A binder for this site had to cover nonpolar side chains, spread over helices and loops, while accommodating the charged residues and exposed backbone among them. Burying hydrocarbon is generally favorable, but taking water from a polar group is costly unless the group finds a new partner. The target was an antitoxin Xre/MbcA/ParS-like toxin-binding domain-containing protein from Bacteroidota, and the starting design was a 64-residue minibinder.

Target sequence: MSLNKMATEANRQDYIRLEQYFDEKSKIAWDNMVYWAESYWTGSVDQKLLEENLDNKSDIAKVIFAKLREGGLDWIDRKIPALDNQSPKECLNTSDGIKRLKEGLLRMDI

Starting binder sequence: SSLYSQAFKLAMMGDVDASDFTPEELNEILEEFVEELESKGLTSFSEEEFAEFLERKKAEKAAQ

The binder met the target with its first two helices and the loop between them. Each mutant was made from, and compared with, the best design so far, called the parent sequence. All structures and effects on binding were computed rather than measured.

## Mutant 1: Met12Arg

Met12Arg, in the binder's first helix, was predicted to be harmful. The methionine had nestled among target Trp75, Ala82, Leu83, Gly104 and Met108, with a backbone hydrogen bond to Trp75. The mutant could not be placed reliably on the target, so its contacts were unknown. A charged guanidinium group was probably costly to bury in so nonpolar a pocket.

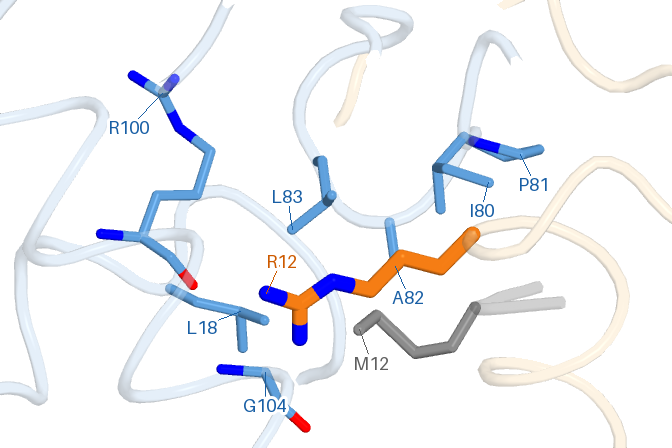
Met12Arg is laid onto the earlier design's pose, with the old side chain gray, the new one orange and target residues, including Ala82, Leu83 and Gly104, blue. These views use one predicted model apiece and draw its polar contacts as dashes; only those that persist from model to model count as bonds in the text.

## Mutant 2: Met12Phe

Met12Phe was predicted to be beneficial. The ring kept the methionine's contacts and also reached target Ile80, suggesting that a rigid hydrophobic group filled the pocket more fully. Elsewhere, binder Met13 gained contact with target Met108, and binder Pro23 with target Pro81. Binder Phe8 lost target Leu18 and Arg107, and binder Asp15 lost its salt bridge to target Arg78. The mutation entered the parent sequence.

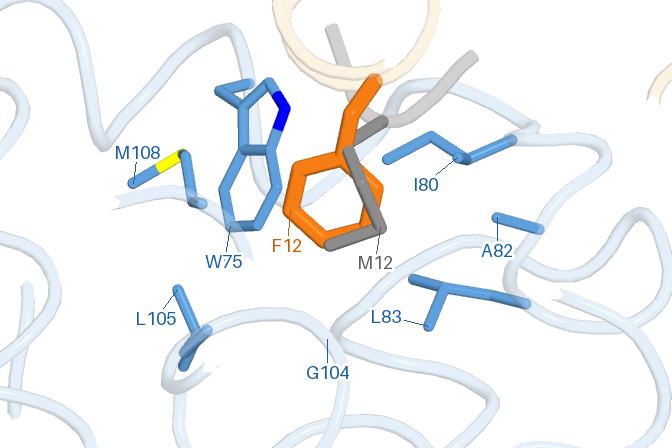
Met12Phe is shown among target Trp75, Ile80, Leu83 and Met108.

## Mutant 3: Asn27Thr

The modelled interaction got weaker with Asn27Thr, in the second helix. Both side chains rested against target Ile16, so the contacts did not explain the difference. Asparagine stayed.

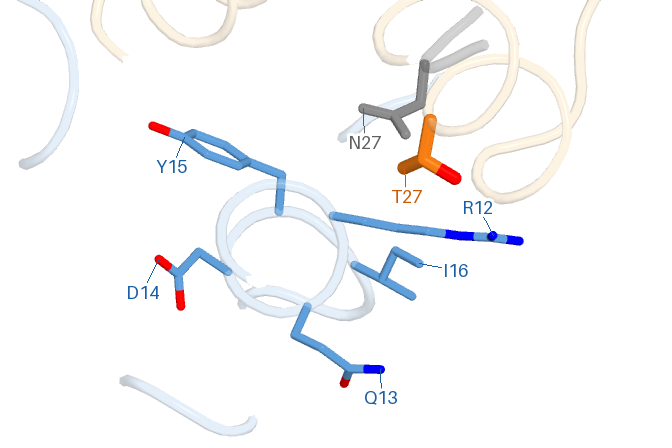
Asn27Thr is shown beside target Arg12, Gln13 and Ile16.

## Mutant 4: Ser5Gly

Ser5Gly, in the first helix, was predicted to be deleterious. Serine and glycine alike only grazed target Tyr15. The cost may have lain within the binder, since glycine's flexible backbone tends to destabilize helices.

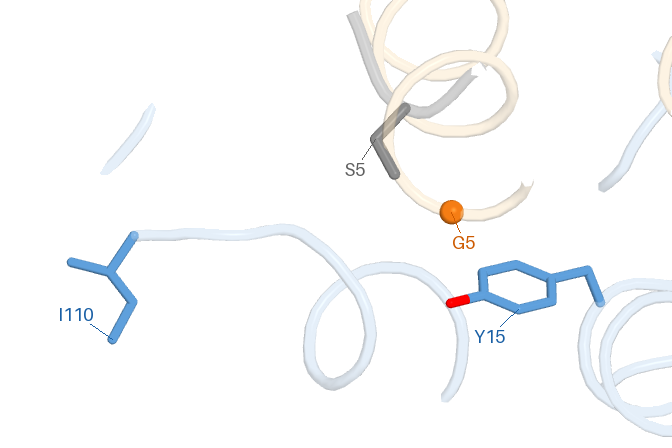
Ser5Gly is shown with target Tyr15 and Ile110.

## Mutant 5: Phe21Glu

Phe21Glu, in the connecting loop, was predicted to be neutral. This position made a backbone hydrogen bond to target Asn85 before and after. A main-chain contact can survive a change of side chain, which may explain why an acid could replace an aromatic ring. The parent sequence kept phenylalanine.

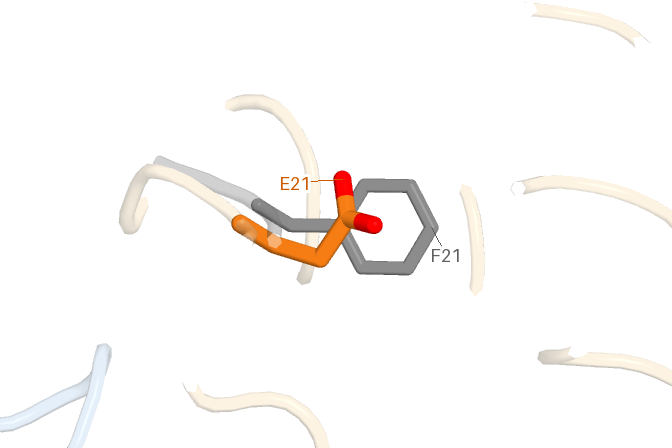
Phe21Glu is shown with no target residue near enough to be drawn.

## Mutant 6: Ala11Val

Ala11Val made the design less likely to bind, by the model. This first-helix alanine had no persistent contact with the target, and the mutant gave no dependable bound structure. Valine's branched side chain may have strained the helix or crowded its neighbors, but no contacts were available to support that inference.

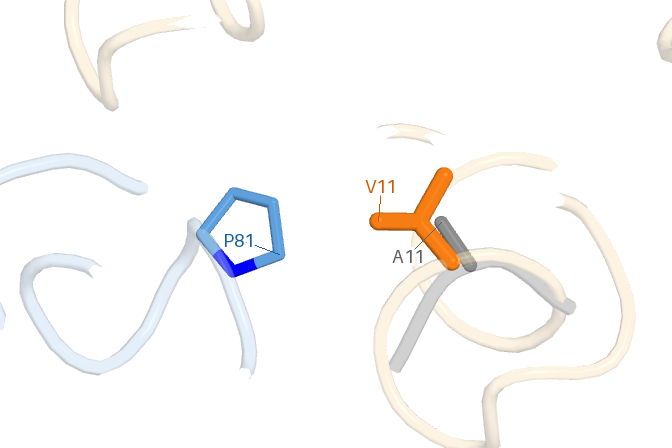
Ala11Val is shown near target Pro81.

## Mutant 7: Phe8Trp

Phe8Trp, in the first helix, was predicted to be helpful. Phenylalanine had touched target Tyr15 and Ala82; tryptophan kept both and extended to target Gly104 and Arg107. The broader indole plausibly covered more surface, since glycine leaves room for a ring and arginine offers a hydrocarbon stem and a flat head to lean on. Trp8 joined Phe12 in the parent sequence.

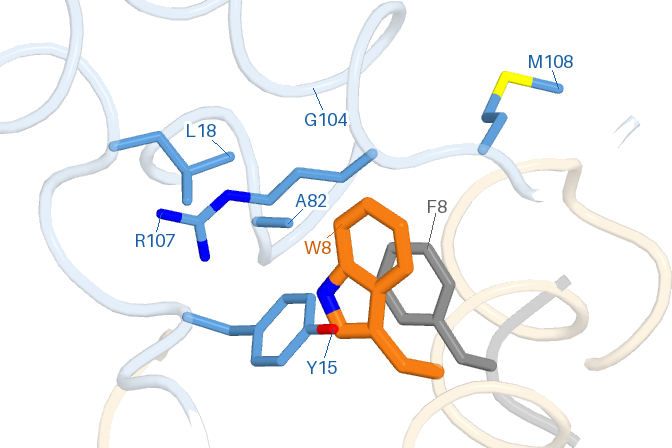
Phe8Trp is shown among target Tyr15, Ala82, Gly104 and Arg107.

## Mutant 8: Glu24Trp

With Glu24Trp, in the second helix, the modelled interaction got weaker. Glutamate had lain against target Ile16, whereas tryptophan met target Tyr15, and the binder shifted. Binder Ser5 reached target Asp109, binder Ser19 reached target Pro81, and binder Trp8 formed a hydrogen bond to the backbone of target Gly104.

However, binder Tyr4 and Trp8 both left target Tyr15, and binder Phe12 lost its backbone hydrogen bond to target Trp75. The new ring seemed to compete for a surface that the first helix already used, so its added contacts came at the expense of existing ones.

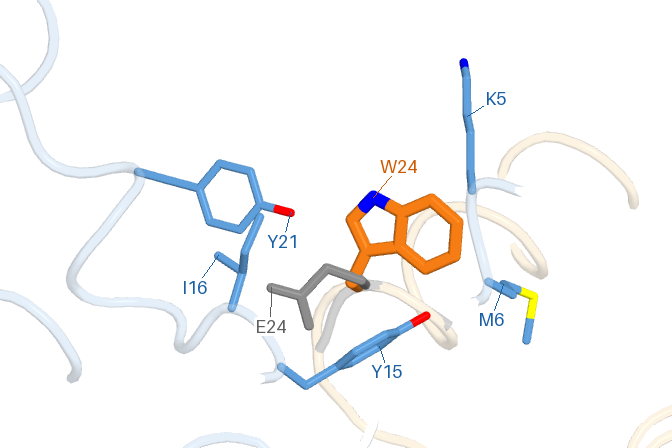
Glu24Trp is shown near target Tyr15, Ile16 and Tyr21, with the old binder laid onto the new pose.

## Mutant 9: Tyr4Trp

Tyr4Trp, early in the first helix, made the design far more likely to bind, by the model. Either ring lay against target Tyr15, and the only other change was that binder Asn27 lost contact with target Ile16. The larger indole may have overlapped the target's ring better, although the contacts alone did not account for so large an effect. The parent sequence now carried Trp4, Trp8 and Phe12.

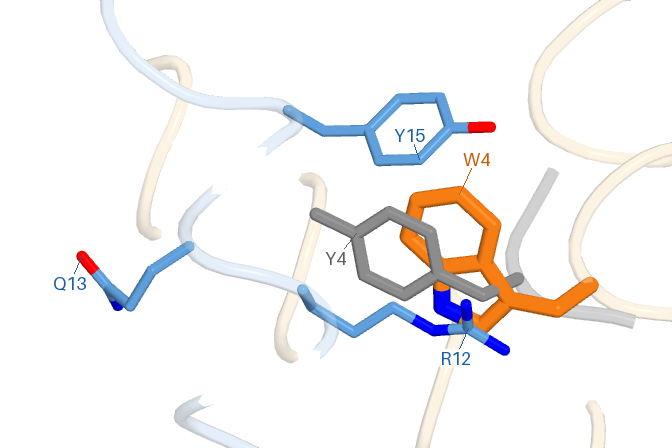
Tyr4Trp is shown with target Arg12, Gln13 and Tyr15.

## Mutant 10: Ser19Arg

The loop mutation Ser19Arg was predicted to be harmful. Both residues merely brushed target Lys79, Pro81 and Asn85. The unchanged contacts left the cause open, though a new positive charge near the target's lysine could have been repulsive.

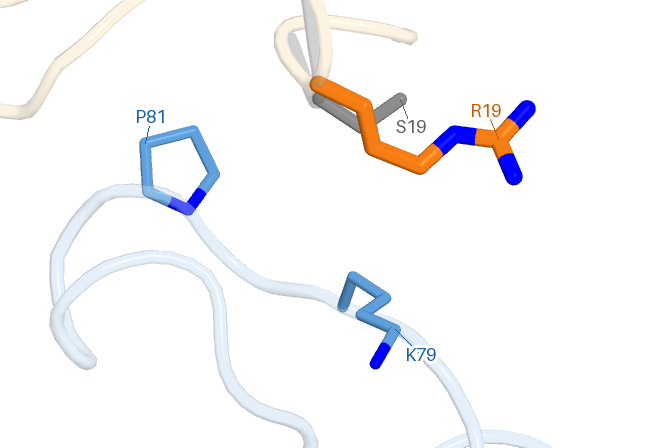
Ser19Arg is shown beside target Lys79 and Pro81.

## Mutant 11: Glu31Lys

Glu31Lys, a charge reversal in the second helix, was predicted to be strongly deleterious. Glutamate had rested on target Thr8, while lysine found no lasting partner. Binder Asn27 also lost the hydrogen bond it made in the parent sequence to the backbone of target Arg12. Binder Trp8 gained contact with target Gly104, and binder Met13 a backbone hydrogen bond to target Arg78, but these did not compensate.

The nearby target Arg12 may have favored an acid and repelled a base, even though no salt bridge to it appeared.

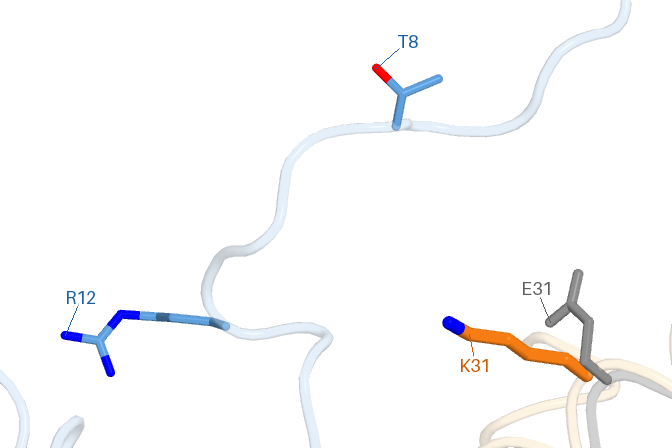
Glu31Lys is shown with target Thr8 and Arg12.

## Mutant 12: Asn27Phe

Asn27Phe left the design less likely to bind, by the model. The hydrogen bond to the backbone of target Arg12 gave way to packing against target Arg12, Gln13 and Ile16. The ring touched more of the target, but was perhaps too bulky for this partly polar surface to repay the lost bond.

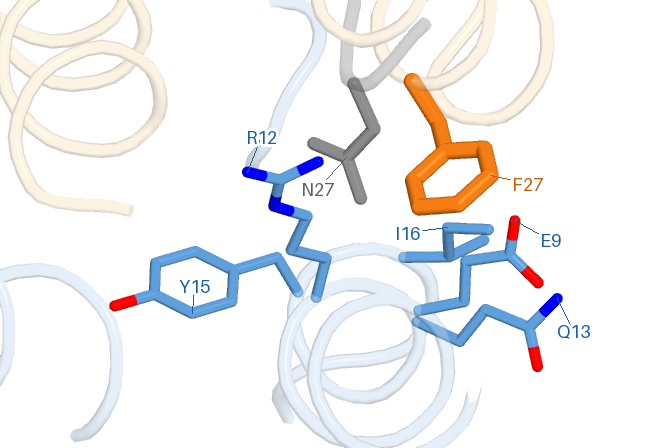
Asn27Phe is shown among target Arg12, Gln13 and Ile16.

## Mutant 13: Trp8Phe

The modelled interaction got much weaker when Trp8Phe restored the starting residue. The smaller ring held target Tyr15 and Ala82 but no longer reached target Arg107. The backbone hydrogen bond to target Arg78 also passed from binder Gly14 to Met13. This reversal supported the value of the indole's reach, now with binder Trp4 present.

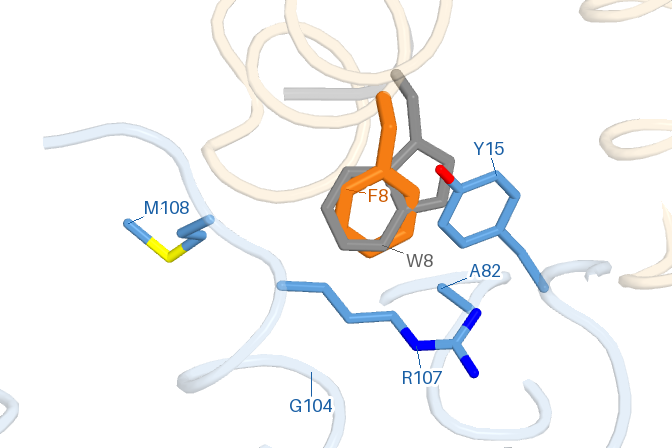
Trp8Phe is shown with target Tyr15, Ala82 and Arg107.

## Mutant 14: Asn27Ile

Asn27Ile was predicted to be harmless, with no clear gain. Isoleucine exchanged the hydrogen bond to the backbone of target Arg12 for packing against that residue and target Ile16. Binder Trp8 gained target Gly104, while binder Pro23 lost target Pro81. A medium-sized hydrophobic group apparently recovered about what the lost bond had supplied. The parent sequence kept asparagine.

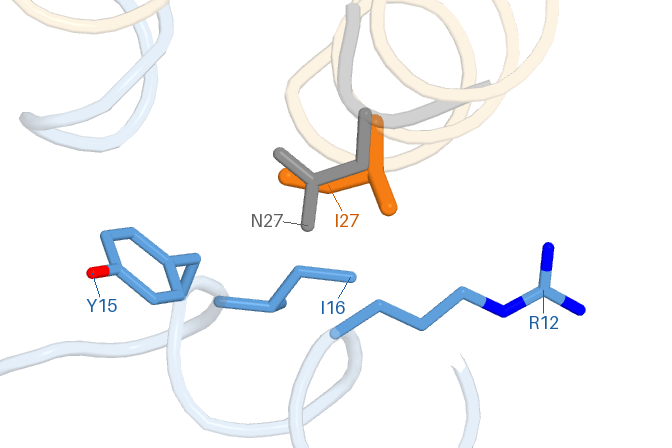
Asn27Ile is shown beside target Arg12, Tyr15 and Ile16.

## Mutant 15: Phe12Trp

Phe12Trp was predicted to be very harmful. Tryptophan touched the same pocket residues, target Trp75, Ile80, Ala82, Leu83, Gly104, Leu105 and Met108, and kept the backbone hydrogen bond to Trp75. Nearby, binder Trp8 lost target Arg107, and the backbone hydrogen bond to target Arg78 moved from binder Gly14 to Met13. The indole probably overfilled the pocket and displaced its neighbors.

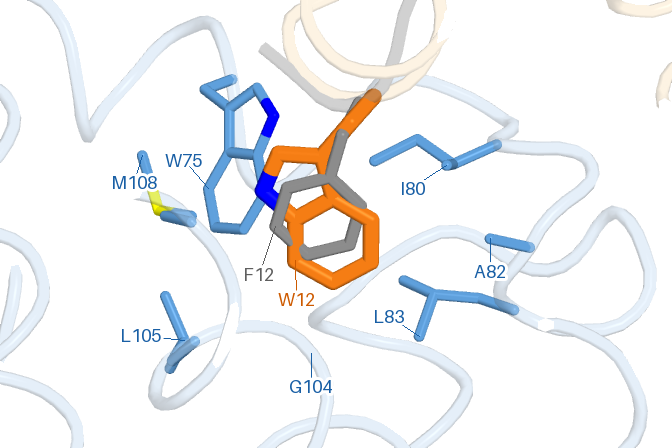
Phe12Trp is shown among target Trp75, Ile80, Leu83, Leu105 and Met108.

## Mutant 16: Glu31Leu

Glu31Leu was predicted to be deleterious. Leucine preserved the contact with target Thr8, so that contact could not explain the loss. Removing the negative charge cost less than reversing it had, consistent with an electrostatic preference for glutamate near target Arg12.

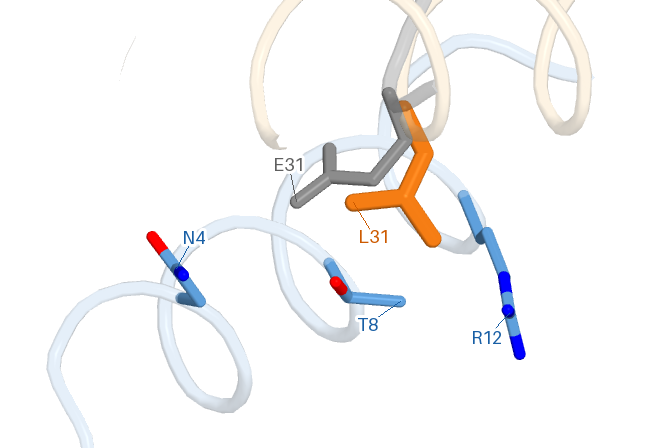
Glu31Leu is shown with target Asn4, Thr8 and Arg12.

## What the predictions favored

The best design combined Tyr4Trp, Phe8Trp and Met12Phe. Its interface was modelled with confidence, and it was predicted to be far more likely to bind than the starting design.

Final binder sequence: SSLWSQAWKLAFMGDVDASDFTPEELNEILEEFVEELESKGLTSFSEEEFAEFLERKKAEKAAQ

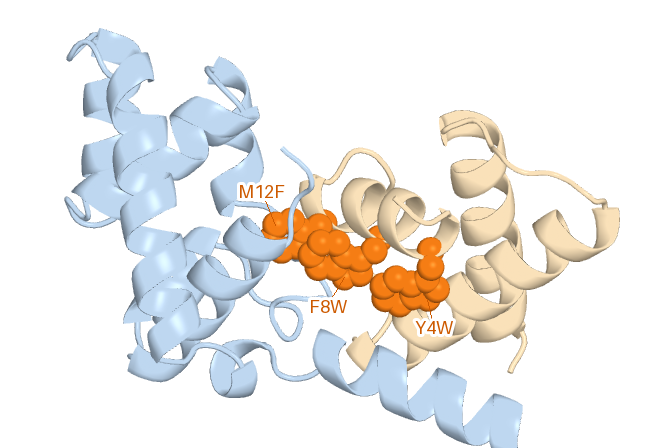
The final complex is shown with the target pale blue, the binder pale orange and the side chains changed by Tyr4Trp, Phe8Trp and Met12Phe as orange spheres.

The predictions favored an aromatic face on the binder's first helix, with each ring sized to its site. Tryptophan suited position 4, against target Tyr15, and position 8, across target Tyr15, Ala82 and Arg107. Phenylalanine suited position 12, in the pocket lined by target Trp75, Ile80, Leu83 and Met108, better than methionine, arginine or tryptophan did.

On the binder's second helix, the model preferred glutamate at position 31 and at position 24, which in the final design formed a salt bridge with target Arg17. Binder position 27 accepted asparagine or isoleucine, while threonine and phenylalanine fared worse. The loop contributed backbone hydrogen bonds to target Arg78 and Asn85, and tolerated glutamate at position 21.

In the binder, the predictions argued against positive charge at positions 12, 19 and 31, glycine at 5, valine at 11, and tryptophan at 12 or 24, where added bulk appeared to disturb contacts already in place.